Mutating a minibinder against (d)CMP kinase

The target is (d)CMP kinase from an Actinomycetes bacterium.

Target sequence: MVGRDGAVNQQLQKLKELLPTLVAKCGQCCVITIDGPAGSGKTTLAKELSTVLESCYTIHMDDLYVGWDSTLTPELTAKLRKILEGVKTKNQIQFIPFNWHENTLGSAIEISAPEYLIIEGVGSGQSAIRDFVSLSLWIEVPLDLGLERVIKRDGPAVAQFMPAFIVAQSSHFEKEATKKSADYHLSGQGTV

Starting binder sequence: MTEEELLAIWEAALQLWKEYVAAYDERGDDEEGDDELEERYEAFEEAFKRFMEALREYLDGRAQ

Predicted complex (target, then binder):
């Protein structure tokens, strides 16, 4: 598919050229965070960036929540910090992802940290982990477009939880100043 | 507006989406139902717009 030309494609290309110049701030690992409202295209951007990185792992914030009742909590913050302290001090990524299909904790992940660690999802840009982060990205999308994407992509089983999640993410983004603190702002409209 | 009222408006929109998907799946390769599918989709879109208006007002009220 021919992608879109213009400001969005130029920003993406500039971003891909920036990646090799990043300085590691988490031991030897360059951590890249991608935050933005639900439906903004964070996962797609993480995939796009990983295609130009030879040594990369992606953590999805969805895998760190514990169901819909426990998303943007102090426990999530503690889990993120523990993961990143392990990367910094032990050069290892260690965590137990949530299995959304079975609604239970999944199998433990324990791997050597790569050169680049992408953390994508709502909550990845929070203040408590910014000292580990080499590059922080914000993807903006109109709220209605983002929510429509969630309904059509994920269906009613996920969509039923979206009003509560949107309220939580709005409160979180305001409290953490996530958008303002990000190094780069991208548009989620017309991406991919 | 209360959170409970907001969720009720959302549930109504989701029900219309479920009905649209069910009609779409039952149609299969039969194109004779295209007008019904379009009407169901439009009903969902109207309910979604109402929800978005309610959601924006709810979020603005919390920021006060």
């Amino acid at each position: 598919m021919v992608g879109r030309d213009g400001a969005v494609n130029q920003q993406l290309q500039k971003l891909k050229e920036l990646l090799p110049t990043l300085v590691a701030k988490c031991g030897q690992c360059c951590v890249i965070t991608i935050d933005g409202p639900a439906g903004s295209g964070k996962t797609t951007l993480a995939k796009e960036l990983s295609t130009v990185l030879e040594s990369c792992y992606t953590i999805h914030m969805d895998d760190l929540y514990v169901g819909w009742d426990s998303t943007l909590t102090p426990e999530l913050t503690a889990k993120l910090r523990k993961i990143l302290e392990g990367v910094k001090t032990k050069n290892q990524i260690q965590f137990i992802p949530f299995n959304w299909h079975e609604n239970t904790l999944g199998s433990a992940i324990e791997i050597s940290a790569p050169e680049y660690l992408i953390i994508e999802g709502v909550g990845s840009g929070q203040s408590a982990i910014r000292d580990f982060v080499s590059l922080s990205l914000w993807i903006e999308v109109p709220l209605d477009l983002g929510l429509e994407r969630v309904i059509k992509r994920d269906g009613p089983a996920v969509a039923q939880f979206m009003p509560a999640f949107i309220v939580a993410q709005s409160s979180h983004f305001e409290k953490e100043a996530t958008k303002k603190s990000a190094d780069y702002h991208l548009s989620g409209q017309g991406t991919v | 507006m209360t959170e409970e009222e907001l969720l009720a408006i959302w549930e109504a929109a989701l029900q219309l989406w479920k009905e649209y998907v069910a009609a779409y799946d039952e149609r299969g390769d039969d194109e004779e139902g295209d007008d019904e599918l379009e009407e169901r989709y439009e009903a969902f879109e109207e309910a979604f717009k109402r929800f978005m208006e309610a959601l924006r007002e709810y979020l603005d009220g919390r920021a006060q």

All structures and outcomes described here are computed predictions, not laboratory measurements.

Q: What does L59Q, in the binder's second helix, do to the starting design?

A: Predicted binding is greatly reduced. Binder Leu59 rests against target Val167, and with glutamine the binder cannot be placed reliably. A polar amide probably suits this hydrophobic spot poorly.

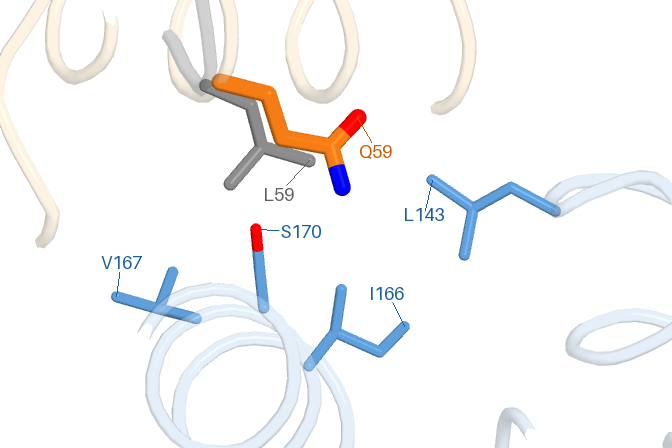
L59Q is overlaid on the earlier pose, with the old side chain gray, the new one orange, and target Leu143, Ile166, Val167 and Ser170 blue. In every panel, a dashed line is a polar contact in that particular model; the description keeps to bonds found in a majority of the models.

Q: How does L7F/L59E fare?

A: The predicted effect is strongly negative. Binder Leu7, in the first helix, originally touches target Pro163, while Leu59 meets target Val167. The variant has no dependable binding arrangement, and either the added bulk or the charge could be responsible.

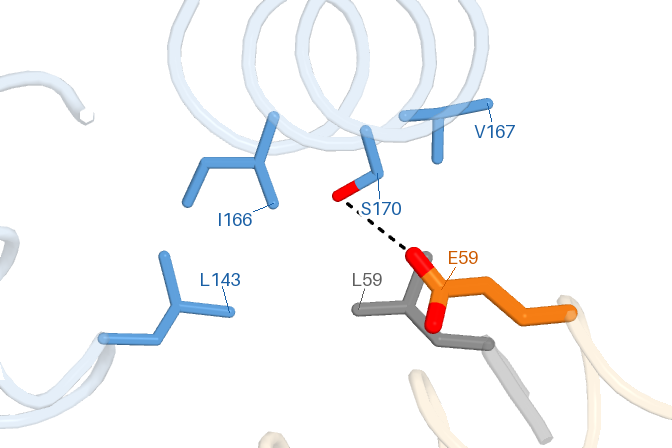
L59E is shown near target Leu143, Ile166, Val167 and Ser170.

Q: What about L7D/L55E?

A: Predicted binding is sharply reduced, and the binder's placement becomes uncertain. Its Leu7 covers target Pro163, and its Leu55 covers target Leu143 and Ile166. Burying carboxylates against these nonpolar surfaces is likely to be costly.

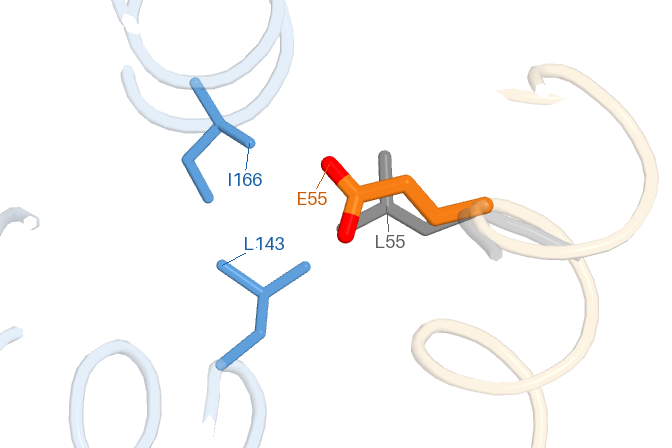
L55E is overlaid on the earlier pose beside target Leu143 and Ile166.

Q: What follows from R56N/L59I?

A: The predicted effect is negative. Binder Arg56's salt bridge to target Asp144 disappears, as does Leu59's contact with target Val167, and neither replacement finds a lasting partner. Isoleucine is also hydrophobic, so shape may matter, though this step does not separate the mutations.

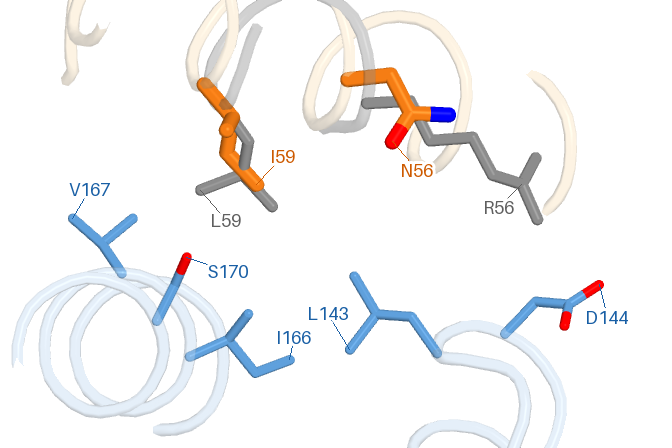
R56N/L59I appears with target Leu143, Asp144, Ile166 and Val167.

Q: What happens when F48Y adds a hydroxyl in the second helix?

A: Predicted binding is greatly reduced, leaving the starting design as the running best. Binder Phe48 nestles among target Asp144, Leu147, Glu148 and Ile151. Tyrosine yields no trustworthy complex, perhaps because its hydroxyl lacks room or a hydrogen-bond partner.

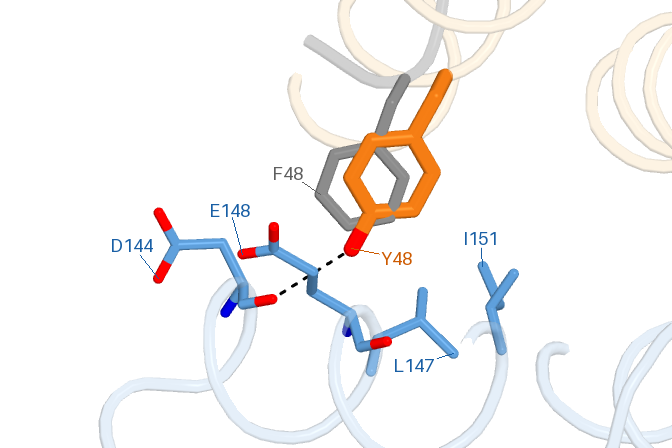
F48Y is shown among target Asp144, Leu147, Glu148 and Ile151.

Q: What does E3M do at the beginning of the first helix?

A: Predicted binding is greatly improved, and E3M enters the running best. Binder Glu3 has no lasting contact with the target, whereas methionine reaches target Val167. Its long, flexible side chain appears to extend the hydrophobic interface.

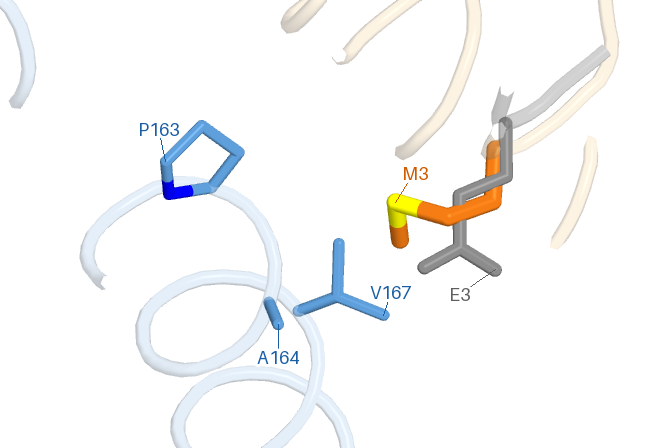
E3M appears beside target Pro163, Ala164 and Val167.

Q: How does M3I compare at the same position?

A: The predicted effect is negative, so methionine stays. Isoleucine only grazes target Val167, suggesting that a shorter, branched side chain lacks the necessary reach.

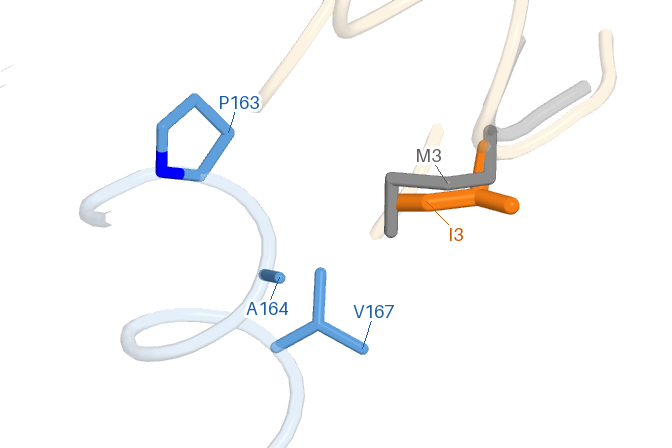
M3I appears beside target Pro163, Ala164 and Val167.

Q: What comes of Q15D/R56E, with a mutation in each helix?

A: Predicted binding is essentially unchanged, and neither is kept. Binder position 15 engages the target in neither form. In the running best, binder Arg56 only brushes target Asp144, and glutamate makes no stable contact, so the earlier salt bridge seems dispensable.

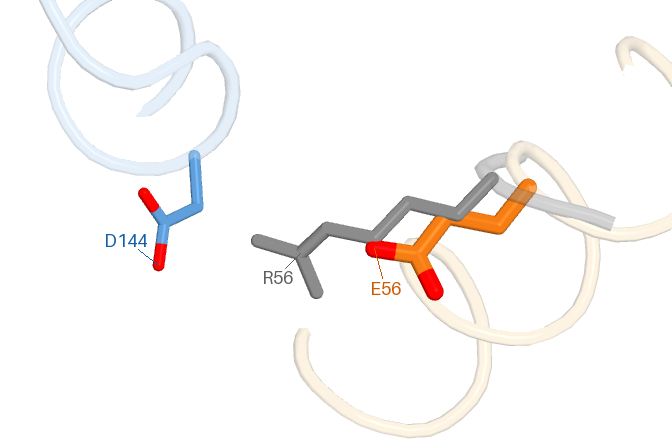
R56E is shown with target Asp144.

Q: How does the design respond to F44T/F48M?

A: The predicted effect is strongly negative, with no reliable placement of the binder. Its Phe44 and Phe48 both lie against target Ile151, and Phe48 also meets target Asp144, Leu147 and Glu148. Removing both rings plausibly leaves this patch poorly covered.

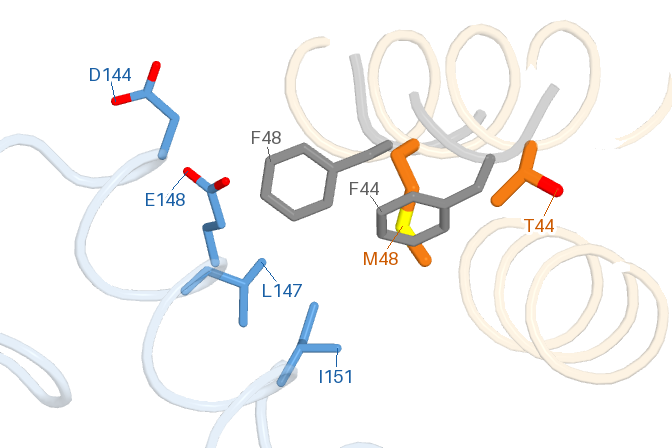
F44T/F48M is drawn with target Asp144, Leu147, Glu148 and Ile151.

Q: What does L7Q/W10F do in the first helix?

A: Predicted binding is improved, and both mutations join E3M in the running best. Binder Gln7 retains the contact with target Pro163 and adds a hydrogen bond to the backbone of target Gln160. Binder Phe10 gives up tryptophan's contact with that glutamine and its hydrogen bond to the target Ala159 backbone, but still covers target Leu147, Ile151, Ala159 and Pro163. Binder Met3 now reaches that proline too. The gain cannot be assigned to either mutation alone.

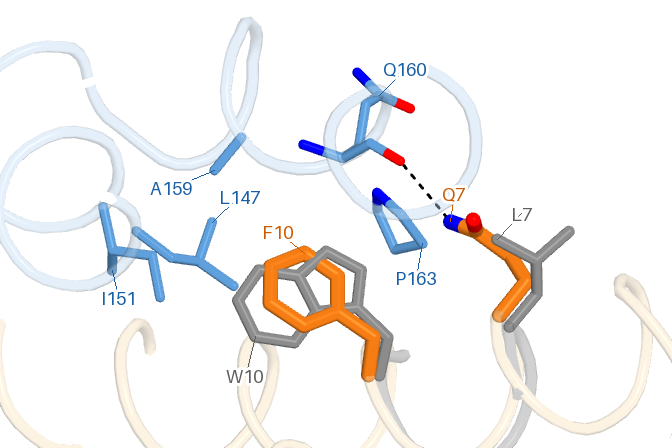
L7Q/W10F is shown with target Leu147, Ile151, Ala159, Gln160 and Pro163.

Q: And F51Y/M52V in the second helix?

A: Predicted binding is sharply reduced. Binder Tyr51 keeps phenylalanine's contacts with target Leu147 and Pro163, while Val52 keeps target Asp144 but loses Leu143, which binder Arg56 now touches. Binder Phe10, Leu14 and Trp17 lose target Leu147, Ile151 and Pro156, respectively. A hydroxyl in nonpolar surroundings may unsettle the interface, though F51Y is not tested alone.

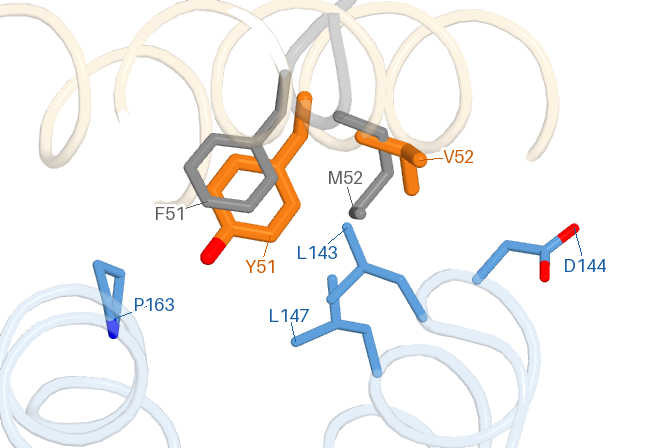
F51Y/M52V appears with target Leu143, Asp144, Leu147 and Pro163.

Q: What is the result of E4Q/M52I?

A: The predicted effect is about neutral, and the running best stands. Binder position 4 has no steady partner before or after. Binder Ile52, like valine, keeps target Asp144 and loses Leu143, hinting that this loss alone does not explain the previous step.

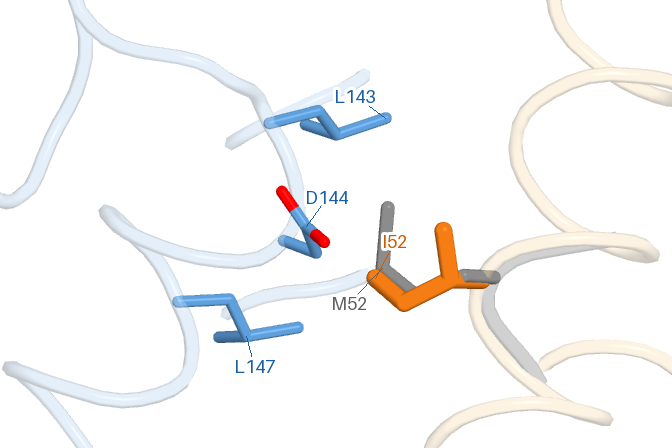
M52I is drawn beside target Leu143, Asp144 and Leu147.

Q: Where does E39D/F44W lead?

A: Predicted binding is roughly unchanged, and the pair is set aside. Binder position 39 stays out of contact, while Trp44 meets target Ile151 as phenylalanine does. Packing is lost between binder Trp17 and target Pro156, and between binder Tyr41 and target Lys152, without evident net cost.

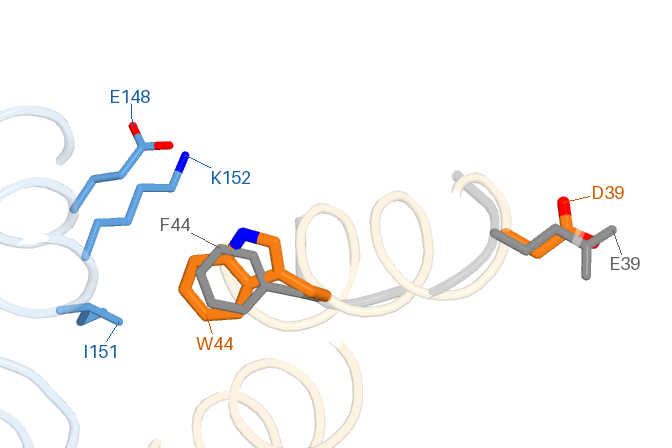
E39D/F44W is shown with target Glu148, Ile151 and Lys152.

Q: What happens when L14A shortens a side chain in the first helix?

A: The predicted effect is negative, so leucine remains. Binder Leu14 touches target Ile151, Ala159 and Gln160, whereas alanine touches Ile151 and Pro156. Binder Leu6, Phe10 and Glu11 gain contacts, but Trp17 loses target Pro156, and Tyr41 loses its hydrogen bond and packing with target Lys152. Leucine's bulk probably helps seat the helix.

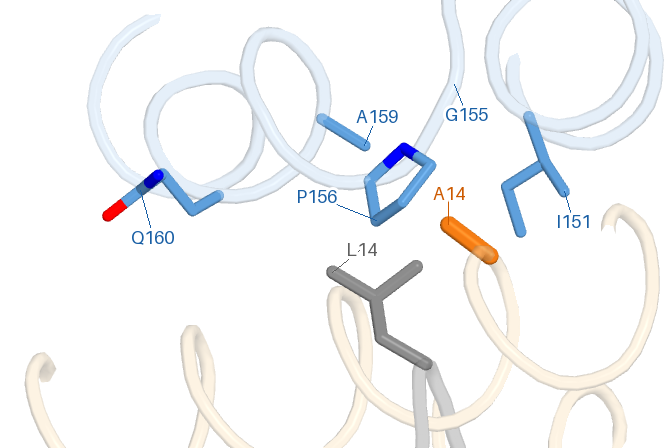
L14A appears among target Ile151, Pro156, Ala159 and Gln160.

Q: How does L37V/F44W turn out?

A: Predicted binding is about unchanged, and neither mutation is adopted. Binder position 37, in the second helix, makes no lasting contact either way, and Trp44 again preserves the contact with target Ile151. Binder Gln7 slips off target Pro163 and binder Tyr41 parts from target Lys152, losses the outcome does not reflect.

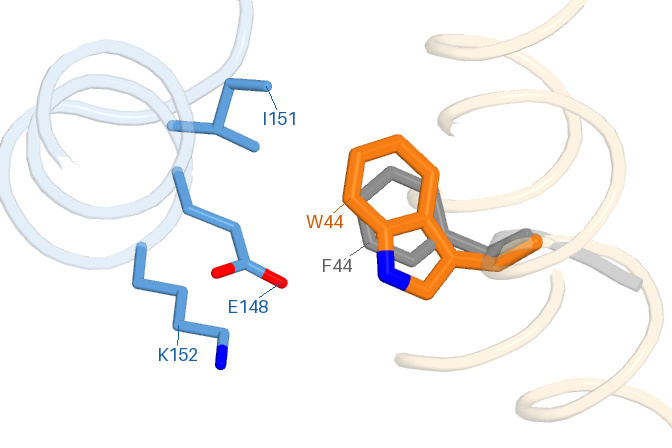
F44W is drawn near target Glu148, Ile151 and Lys152.

The best design overall carries E3M/L7Q/W10F, with a confidently modelled interface and predicted binding greatly improved over the start.

Final binder sequence: MTMEELQAIFEAALQLWKEYVAAYDERGDDEEGDDELEERYEAFEEAFKRFMEALREYLDGRAQ

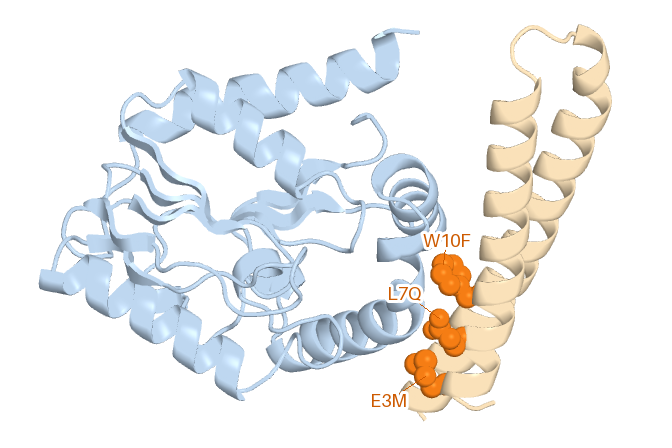
The whole final complex shows the target in pale blue, the binder in pale orange, and the E3M/L7Q/W10F side chains as orange spheres.

Q: What does this target want from a binder?

A: The predictions favor well-fitted hydrophobic cover over target Leu147, Ile151, Pro163 and Val167. On the binder's first helix, that means a long methionine at position 3, leucine rather than alanine at 14, and Phe10 paired with Gln7, whose amide bonds to the target backbone. On the second, they favor keeping Phe48, Phe51, Leu55 and Leu59, with either phenylalanine or tryptophan at 44. Binder position 52 accepts isoleucine, and the polar contacts of binder Tyr41 and Arg56 look less important.

The predictions argue against tyrosine at binder position 48 and glutamine at 59. On evidence from paired mutations only, they also disfavor tyrosine at 51, acidic side chains at 7, 55 and 59, and removing the rings at 44 and 48 together.